The nanobody covered a surface formed mostly by loops of a Lysobacter glycoside hydrolase family 25 protein, together with adjoining strands and a helical patch. Acidic and aromatic side chains were prominent there. All structures and effects on binding described here were computed, and however reasonable they seem, none was measured.

Target sequence: MATDGAGEVQGVDVSKYQGTIDFAKIKGAGMTYVFVKATEGITGVDPDYAHNITAAREAGLVVGTYHFYETNDDPSAQFGNFRQHADVKPGDLPPVVDIEVLAKGSRPDLVDDLKSFLAQLEQAYGAKPILYSGVSFANEYLTGFGAYPLWVAEYTSAATPKVPTGWPTWTFWQYSQSGSVAGISGAVDMDRFNGTTAQFDALRIA

Starting nanobody: QVQLVESGGGLVQPGRSLRLSCAASYYVIRFLDLAWYRQAPGKQRELVASITDDGITDYADSVKGRFTISRDNGKNTVYLQMNSLKPEDTAVYYCNVNRRRMWGQGTQVTVSS

This is the structural model for those sequences.
């Protein structure tokens, strides 16, 4: 599957922690896509989301919208928060579930809760959501979710990331949390797509 | 709401030891990378030590061989053992979960004769 130009379809992911962003410069630096934080748990809303998603589209970047999942919160309530605030459109990447932390007060059946959340997203947006996680969390909780596109976080000098158990391959790889890109004055998360431009475009919501 | 609580700081003489603790009250630390930072008056906050979820450690050059970071996932706590303390180690020490941009309120360490 890998192309000789691994990293040719490159992106970043951003939230309020990147402050004021010049998305035209991000596009000019060769980035294809940007994942933008929308919501967290049942009440969290990233205050920069509405601006960032609009500005990224206007700069010609392909966008994706992500929700930071809280394991102690009801899945339908989290879906309601995401649905109310997310601006997901045809041409975007599928919605992303960022599930990487375990709350001490986690609900007893995390896996069934996550299945419910993913089903609600798929029904609302017509695409399989992307699952973002770390290798350890995915190995412990996500082994049954290999049918979903994987966005794995692993900061290594290796050419490719470890693939968690249950997944045939990775789709996106967050390979750095300390990147530097024109248009952002501080550290930013850097991402690679596992495939050709055609395969990337095939993932976008129809 | 404070989700990380540092403790164990104090005033000590050069050459002595302190052990700092950071207790996490909201997230289970088993899946988290954790770090200690410090900030001396008038200086920028600097990384002291880090530990990954699978136990890989890294240290600032200024503390290598003297400081040890460790984790106890069962107690949901990360530690910094600080041996052979020097006056230049004087700072407020902060526990950090980088991925969540979570910081504690800090604990003061003062090394003075």
């Amino acid at each position: 599957m890998a192309t000789d130009g691994a990293g040719e379809v490159q992106g970043v992911d951003v939230s309020k922690y990147q402050g004021t962003i010049d998305f035209a410069k991000i596009k000019g630096a060769g980035m294809t896509y940007v994942f933008v934080k929308a919501t967290e748990g049942i009440t969290g809303v990233d205050p920069d989301y509405a601006h960032n998603i609009t500005a990224a589209r206007e700069a010609g970047l392909v966008v994706g919208t992500y929700h930071f999942y809280e394991t102690n919160d009801d899945p339908s309530a989290q879906f309601g928060n995401f649905r109310q605030h997310a601006d997901v459109k045809p041409g975007d990447l599928p919605p992303v579930v960022d599930i990487e932390v375990l709350a001490k007060g986690s609900r007893p059946d995390l896996v069934d809760d996550l299945k419910s959340f993913l089903a609600q997203l798929e029904q609302a947006y017509g695409a399989k959501p992307i699952l973002y996680s770390g290798v350890s969390f995915a190995n412990e909780y996500l082994t049954g979710f290999g049918a979903y596109p994987l966005w794995v976080a692993e900061y290594t000098s290796a050419a490719t990331p470890k693939v968690p158990t249950g997944w045939p391959t990775w789709t996106f790889w967050q390979y750095s949390q300390s990147g530097s890109v024109a248009g952002i004055s501080g550290a930013v998360d850097m991402d690679r797509f596992n495939g050709t431009t055609a395969q990337f475009d095939a993932l976008r919501i129809a | 709401q404070v989700q990380l609580v540092e403790s164990g700081g104090g005033l000590v003489q050069p050459g002595r030891s302190l052990r700092l603790s950071c207790a996490a009250s909201y997230y289970v630390i088993r899946f988290l990378d954790l770090a200690w930072y410090r900030q001396a008056p008038g200086k920028q906050r600097e990384l002291v030590a880090s530990i990954t979820d699978d136990g890989i450690t890294d240290y600032a050059d200024s503390v290598k061989g003297r400081f040890t970071i460790s984790r106890d996932n069962g107690k949901n706590t990360v530690y910094l053992q600080m041996n052979s303390l020097k006056p230049e180690d004087t700072a407020v020490y902060y526990c950090n979960v980088n991925r969540r941009r979570m910081w504690g309120q800090g604990t003061q360490v003062t090394v003075s004769s």

Residues were numbered sequentially along each chain, without an antibody numbering scheme. Every mutation was made in the binder, and each step was compared with the working design, the best found up to that point.

The first step put tryptophan in place of Leu32 in CDR1 and asparagine in place of Arg100 in CDR3. The leucine had grazed target Val101, while the arginine had paired with target Glu40 and rested on Phe68, close to the like charge of Lys37. The variant ranked far worse. Trp32 leaned on target Val101, but Asn100 only brushed Gln177, and binder Arg101 left target Tyr17. Either the added bulk or the lost contacts could have been responsible.

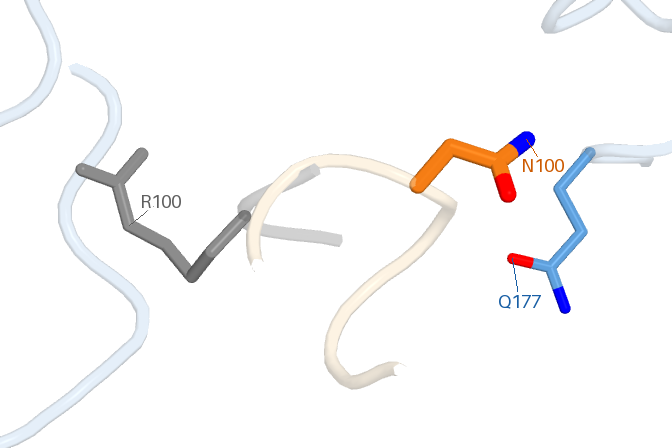
Asparagine in place of Arg100 near target Gln177, with the old binder overlaid on the new pose (old side chain gray, new orange, target residues blue). Only one of the repeated predictions is pictured each time, with dashes for its possible hydrogen bonds; only those that persist from model to model count as bonds in the text.

Step two placed glutamate at Tyr26, a CDR1 residue that hydrogen-bonded to target Asn72 and, backbone to backbone, to Lys104. This was predicted to be harmful. The backbone bond survived and the bond to Asn72 did not. A negative charge near target Glu70 was a plausible source of the penalty.

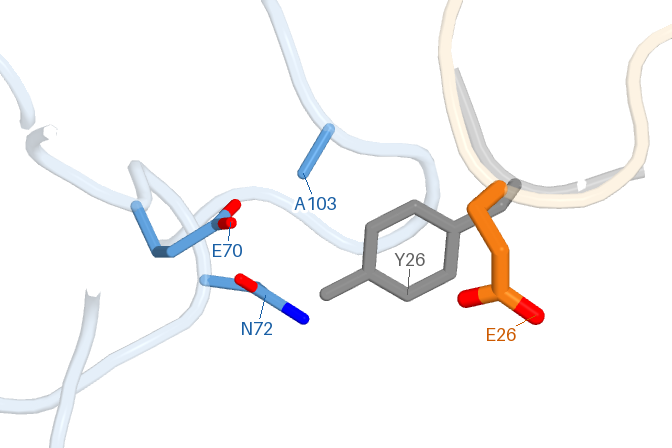
Glutamate in place of Tyr26, with target Glu70, Asn72 and Ala103.

Next came asparagine in place of Arg30 and isoleucine in place of Phe31, both in CDR1. The arginine had formed a salt bridge with target Glu140, and the phenylalanine had nestled among Leu102, Ser136, Phe137, Glu140 and Tyr141. Predicted binding was greatly reduced, and the binder could not be placed reliably. Isoleucine may have filled the ring's pocket poorly, although the charge was removed at the same time.

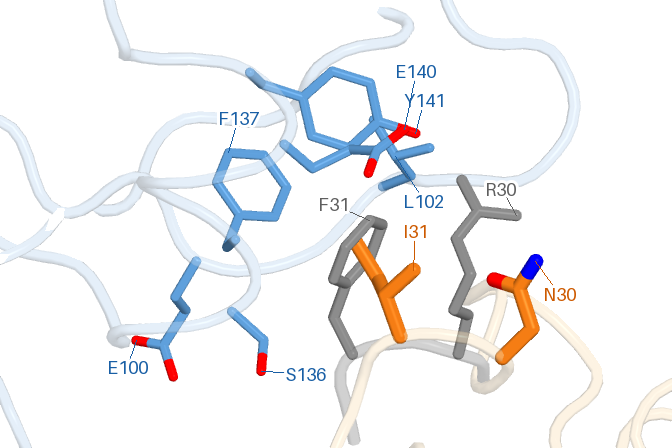
Asparagine and isoleucine in place of Arg30 and Phe31, with target Leu102, Phe137, Glu140 and Tyr141.

In step four, tyrosine was tried in place of Arg101, which lay against target Tyr17 from CDR3. Predicted binding was essentially unchanged. The new ring met the same tyrosine, suggesting that this contact needed no positive charge. The arginine was retained.

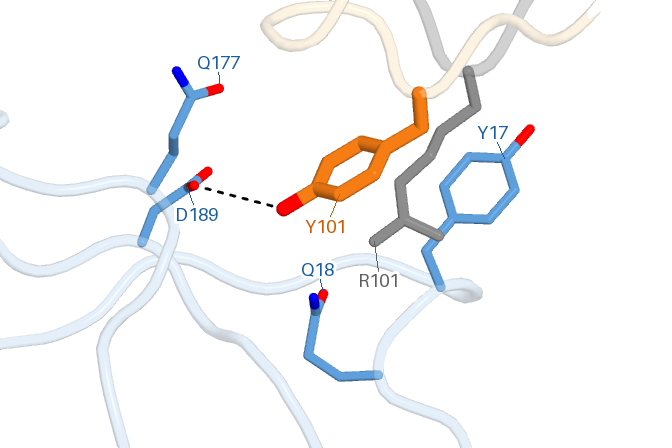
Tyrosine in place of Arg101, with target Tyr17, Gln18 and Gln177.

Step five introduced arginine in place of Tyr27, whose side chain hydrogen-bonded to target Glu70 and fitted against Glu70, Val101 and Ala103. The mutation was computed to be strongly unfavorable. Arg27 made salt bridges with target Glu40 and Glu70 and touched Phe68 and Val101, but no longer met Ala103. The fit of the flat ring apparently mattered more than charge pairing.

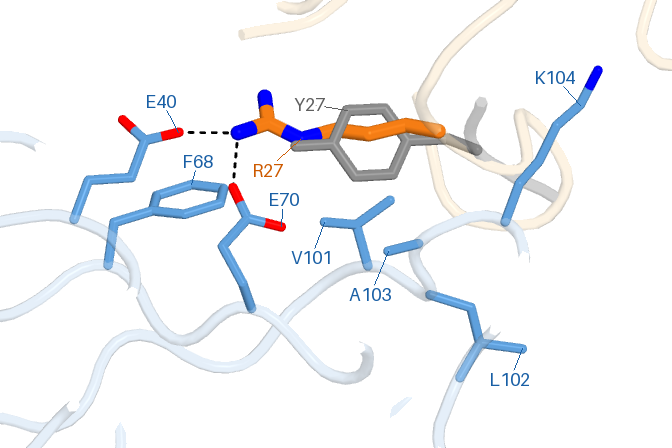
Arginine in place of Tyr27, with target Glu40, Phe68, Glu70, Val101 and Ala103.

Step six combined leucine in place of Tyr26 with proline in place of Arg100. The tyrosine had bonded to target Asn72 and Lys104, and the arginine had engaged Glu40 and Phe68 beside Lys37. The pair ranked better and became the working design. Leu26 kept the backbone bond to target Lys104, Pro100 sat on Phe68, and binder Arg99 settled against target Glu100. Proline gave up the salt bridge, but it also ended the repulsion from Lys37 and may have stiffened CDR3. Neither mutation was tested alone, though evidently the bond to Asn72 could be spared.

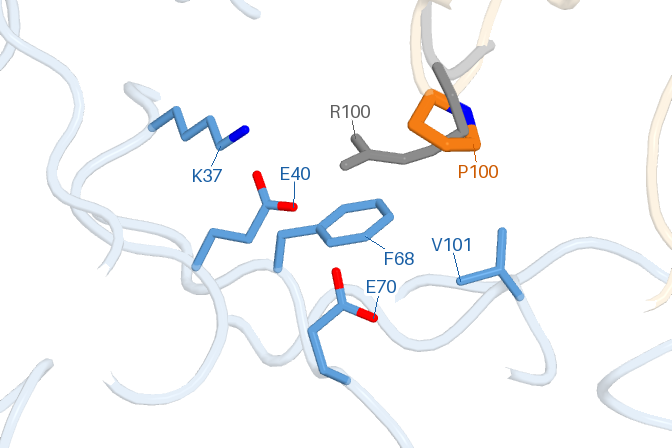
Proline in place of Arg100, with target Lys37, Glu40 and Phe68.

Isoleucine in place of Arg99 followed. This CDR3 arginine had been lying along target Glu100 and forming a salt bridge with Asp189. The variant ranked worse. Ile99 still touched Glu100 but could not pair with the aspartate, which suggested that this acidic pocket favored a positive charge.

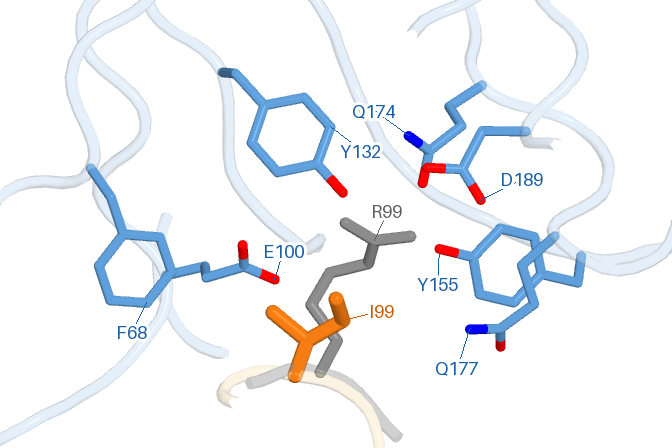
Isoleucine in place of Arg99, with target Glu100, Tyr132 and Asp189.

Step eight used threonine in place of Val28 and lysine in place of Arg30. The valine had met target Leu102 through both a backbone hydrogen bond and nonpolar contact, and the arginine had paired with Glu140. Together the mutations were predicted to be harmless, with no gain, and were not adopted. Thr28 kept the backbone bond and traded the nonpolar contact for a further hydrogen bond to the Leu102 backbone, while Lys30 preserved the salt bridge. Similar shape and charge probably explained the tolerance.

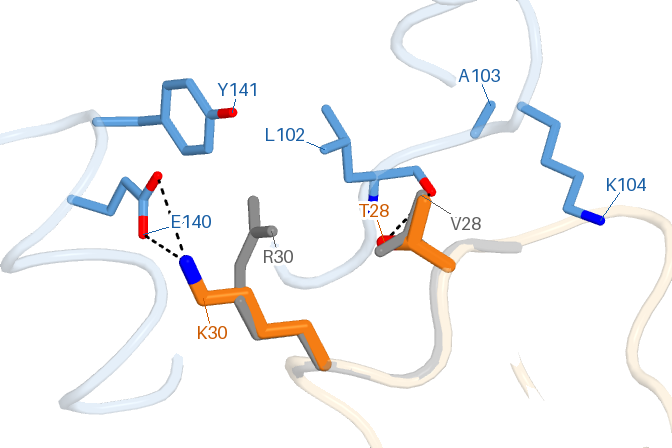
Threonine and lysine in place of Val28 and Arg30, with target Leu102, Lys104 and Glu140.

In step nine, glycine took the place of Leu26, which bonded to the backbone of target Lys104, and arginine took the place of Pro100, which rested on Phe68. Predicted binding was sharply reduced. The backbone bond persisted, and Arg100 regained both target Glu40 and its proximity to Lys37, while binder Asn98 lost its hydrogen bond to target Gln177. Both mutations could have loosened their loops, and their effects could not be separated.

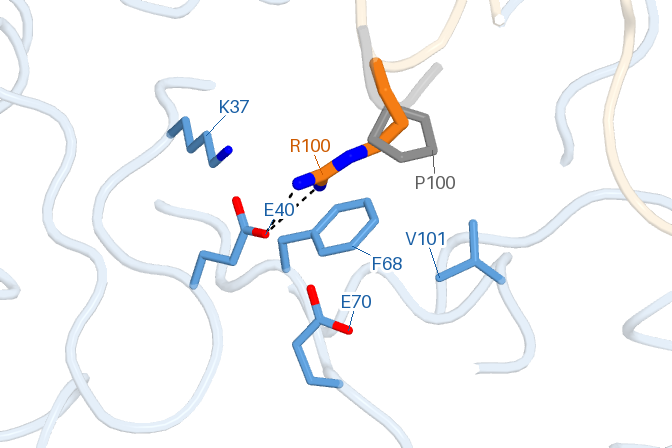
Arginine in place of Pro100, with target Lys37, Glu40 and Phe68.

Step ten paired asparagine in place of Leu32, at the edge of target Val101, with histidine in place of Arg99, which contacted Glu100 and Asp189. The result was computed to be highly unfavorable, with no dependable binding geometry. Histidine, shorter and mostly neutral, was probably a poor match for the acidic pocket. A polar residue at binder position 32 might also have unsettled CDR1.

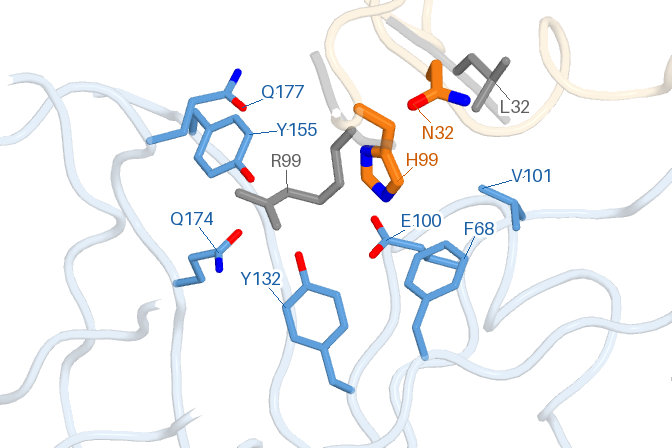
Asparagine and histidine in place of Leu32 and Arg99, overlaid on the earlier pose, with target Glu100, Val101 and Tyr132.

Step eleven tested isoleucine in place of Leu26, whose contact was the backbone bond to target Lys104. The ranking hardly moved, and leucine stayed. The bond remained, and binder framework residue Asn76 came against Lys104. A main-chain interaction would be expected to depend little on the choice between these isomers.

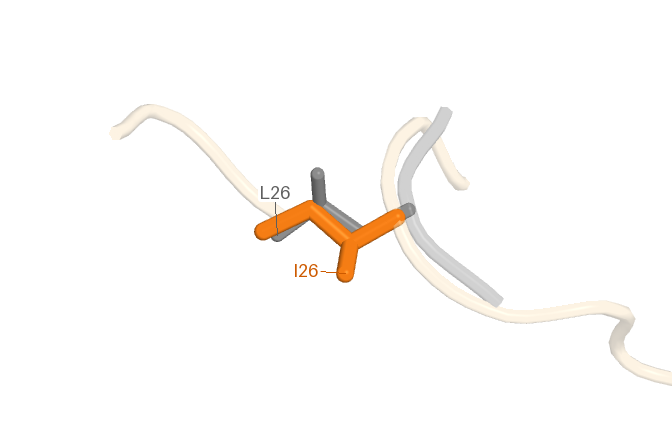
Isoleucine in place of Leu26, with no target residue near enough to be drawn.

Step twelve moved to CDR2, with glutamate in place of Asp54, which only just reached target Lys162. Predicted binding was about the same, and the mutation was set aside. The longer acid skimmed target Ser136 and Lys162 without forming a salt bridge, consistent with a peripheral position.

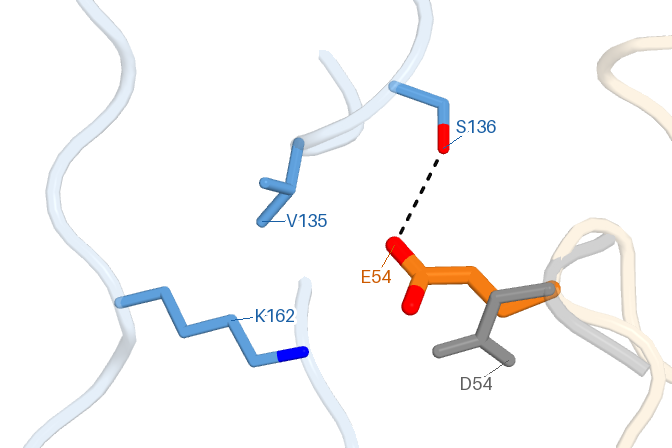
Glutamate in place of Asp54, with target Val135, Ser136 and Lys162.

Tryptophan in place of Phe31 and asparagine in place of Asp53 made up step thirteen. The phenylalanine had occupied the pocket between target Leu102 and the helix bearing Phe137, and the CDR2 aspartate had hydrogen-bonded to Ser136. The combination was predicted to be harmless but no better, so it was not kept. Trp31 met the same pocket residues, Asn53 lost the hydrogen bond, and binder Arg30 parted from target Glu140. The pocket seemed to accept a larger ring, though better filling might have masked the polar losses.

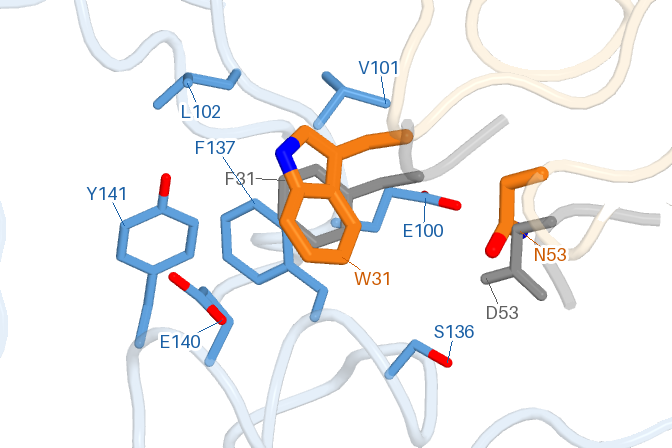
Tryptophan and asparagine in place of Phe31 and Asp53, with target Leu102, Ser136, Phe137 and Tyr141.

Step fourteen put valine in place of Asn98, a CDR3 residue hydrogen-bonded to target Gln177. Predicted binding was improved, and the valine joined the working design. Val98 bonded to Gln177 through its backbone. Binder Arg99 left target Asp189 and lay against Ala153 and Tyr155, now paired with Glu100, while binder Pro100 also reached target Glu100. Binder Arg30 lost its salt bridge with target Glu140. The branched valine may have favored a loop conformation that seated its neighbors better.

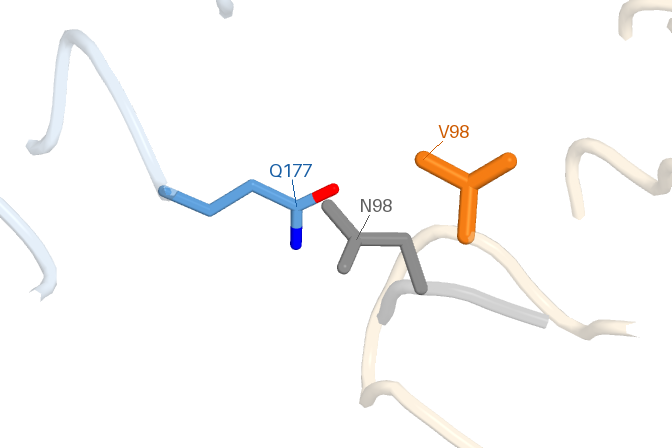
Valine in place of Asn98 near target Gln177, with the old binder overlaid on the new pose.

Step fifteen placed leucine at Arg99, with its salt bridge to target Glu100 and its contacts with Ala153 and Tyr155. This was predicted to be very harmful, and no trustworthy arrangement of the complex emerged. As with isoleucine, a nonpolar side chain presumably could not supply the reach and charge that the pocket favored.

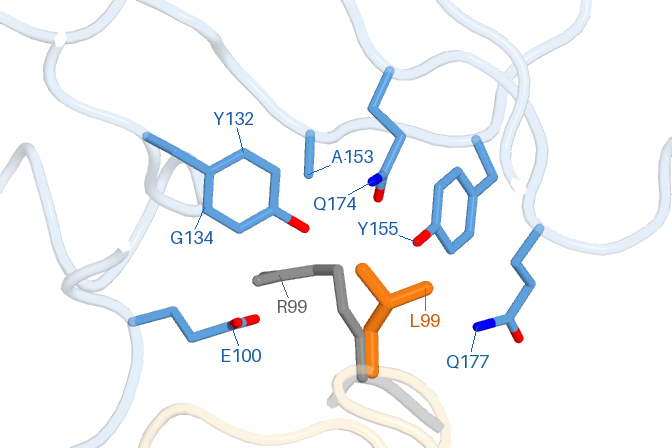
Leucine in place of Arg99, overlaid on the earlier pose, with target Glu100, Ala153 and Tyr155.

Step sixteen brought isoleucine in place of Val28, which lay against target Leu102 and Lys104, and arginine in place of Pro100, which fitted against target Phe68, Glu100 and Val101. The variant ranked much worse. Ile28 kept the valine's contacts and Arg100 engaged target Glu40 and Phe68, but the binder shifted. Its Val98 lost target Gln177 and its Arg99 lost Ala153. The disturbance in CDR3 pointed toward the removal of proline, without excluding an effect of isoleucine.

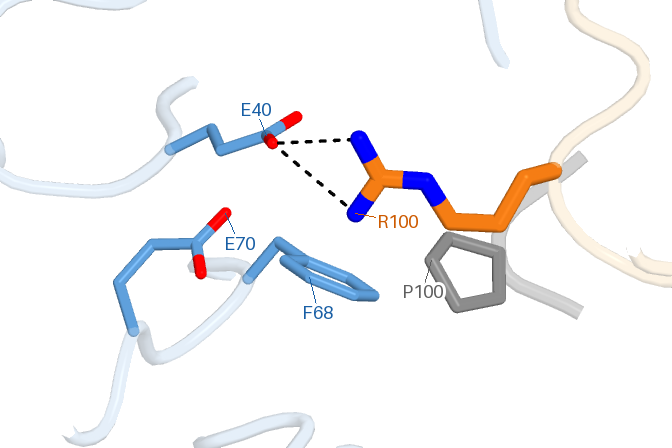
Arginine in place of Pro100 near target Glu40, Phe68 and Glu70, with the old binder overlaid on the new pose.

Step seventeen tried arginine in place of Leu26 and leucine in place of Val98, residues whose backbones bonded to target Lys104 and Gln177, respectively. Predicted binding was effectively unchanged, and the working design stood. Both bonds held, Arg26 formed salt bridges with target Glu40 and Glu70, and binder Arg30 regained Glu140. The contacts did not explain why the added charge pairs brought no gain.

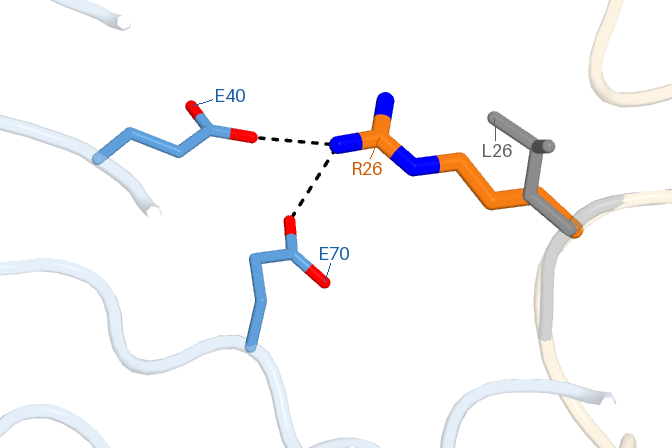
Arginine in place of Leu26, with target Glu40 and Glu70.

The best design overall carried leucine in place of Tyr26, valine in place of Asn98 and proline in place of Arg100. It ranked far better than the starting nanobody, and its interface was modelled with confidence.

Final nanobody: QVQLVESGGGLVQPGRSLRLSCAASLYVIRFLDLAWYRQAPGKQRELVASITDDGITDYADSVKGRFTISRDNGKNTVYLQMNSLKPEDTAVYYCNVVRPRMWGQGTQVTVSS

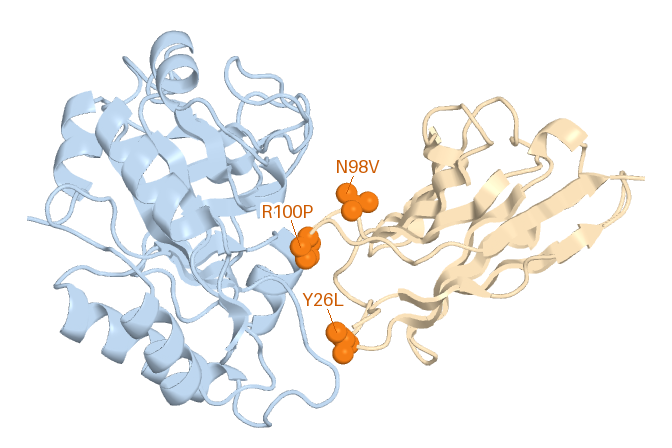
The final complex, with the target pale blue, the binder pale orange and the side chains that differ from the start as orange spheres.

Overall, the predictions favored an interface carried by CDR1 and CDR3. In CDR1, binder positions 26 and 28 bonded through their backbones to target Lys104 and Leu102. Position 26 accepted leucine, isoleucine or arginine, and position 28 valine or threonine. Tyrosine suited binder position 27, beside target Glu70, and a large aromatic ring suited position 31, against target Leu102, Phe137 and Tyr141. In CDR3, the predictions favored a nonpolar residue such as valine at 98, arginine at 99 to pair with target Glu100, and proline at 100 against target Phe68. Binder positions 54 and 101 tolerated the substitutions tried.

The predictions argued against glutamate at binder position 26, arginine at 27 and uncharged residues at 99. Variants that changed Leu32, restored Arg100, introduced Gly26, or combined Asn30 with Ile31 also ranked poorly, though none of those mutations was tested alone. Despite the acidity of this surface, extra salt bridges did not in themselves improve predicted binding, which appeared to depend more on well-fitted rings, backbone hydrogen bonds and a well-seated Arg99 in the binder.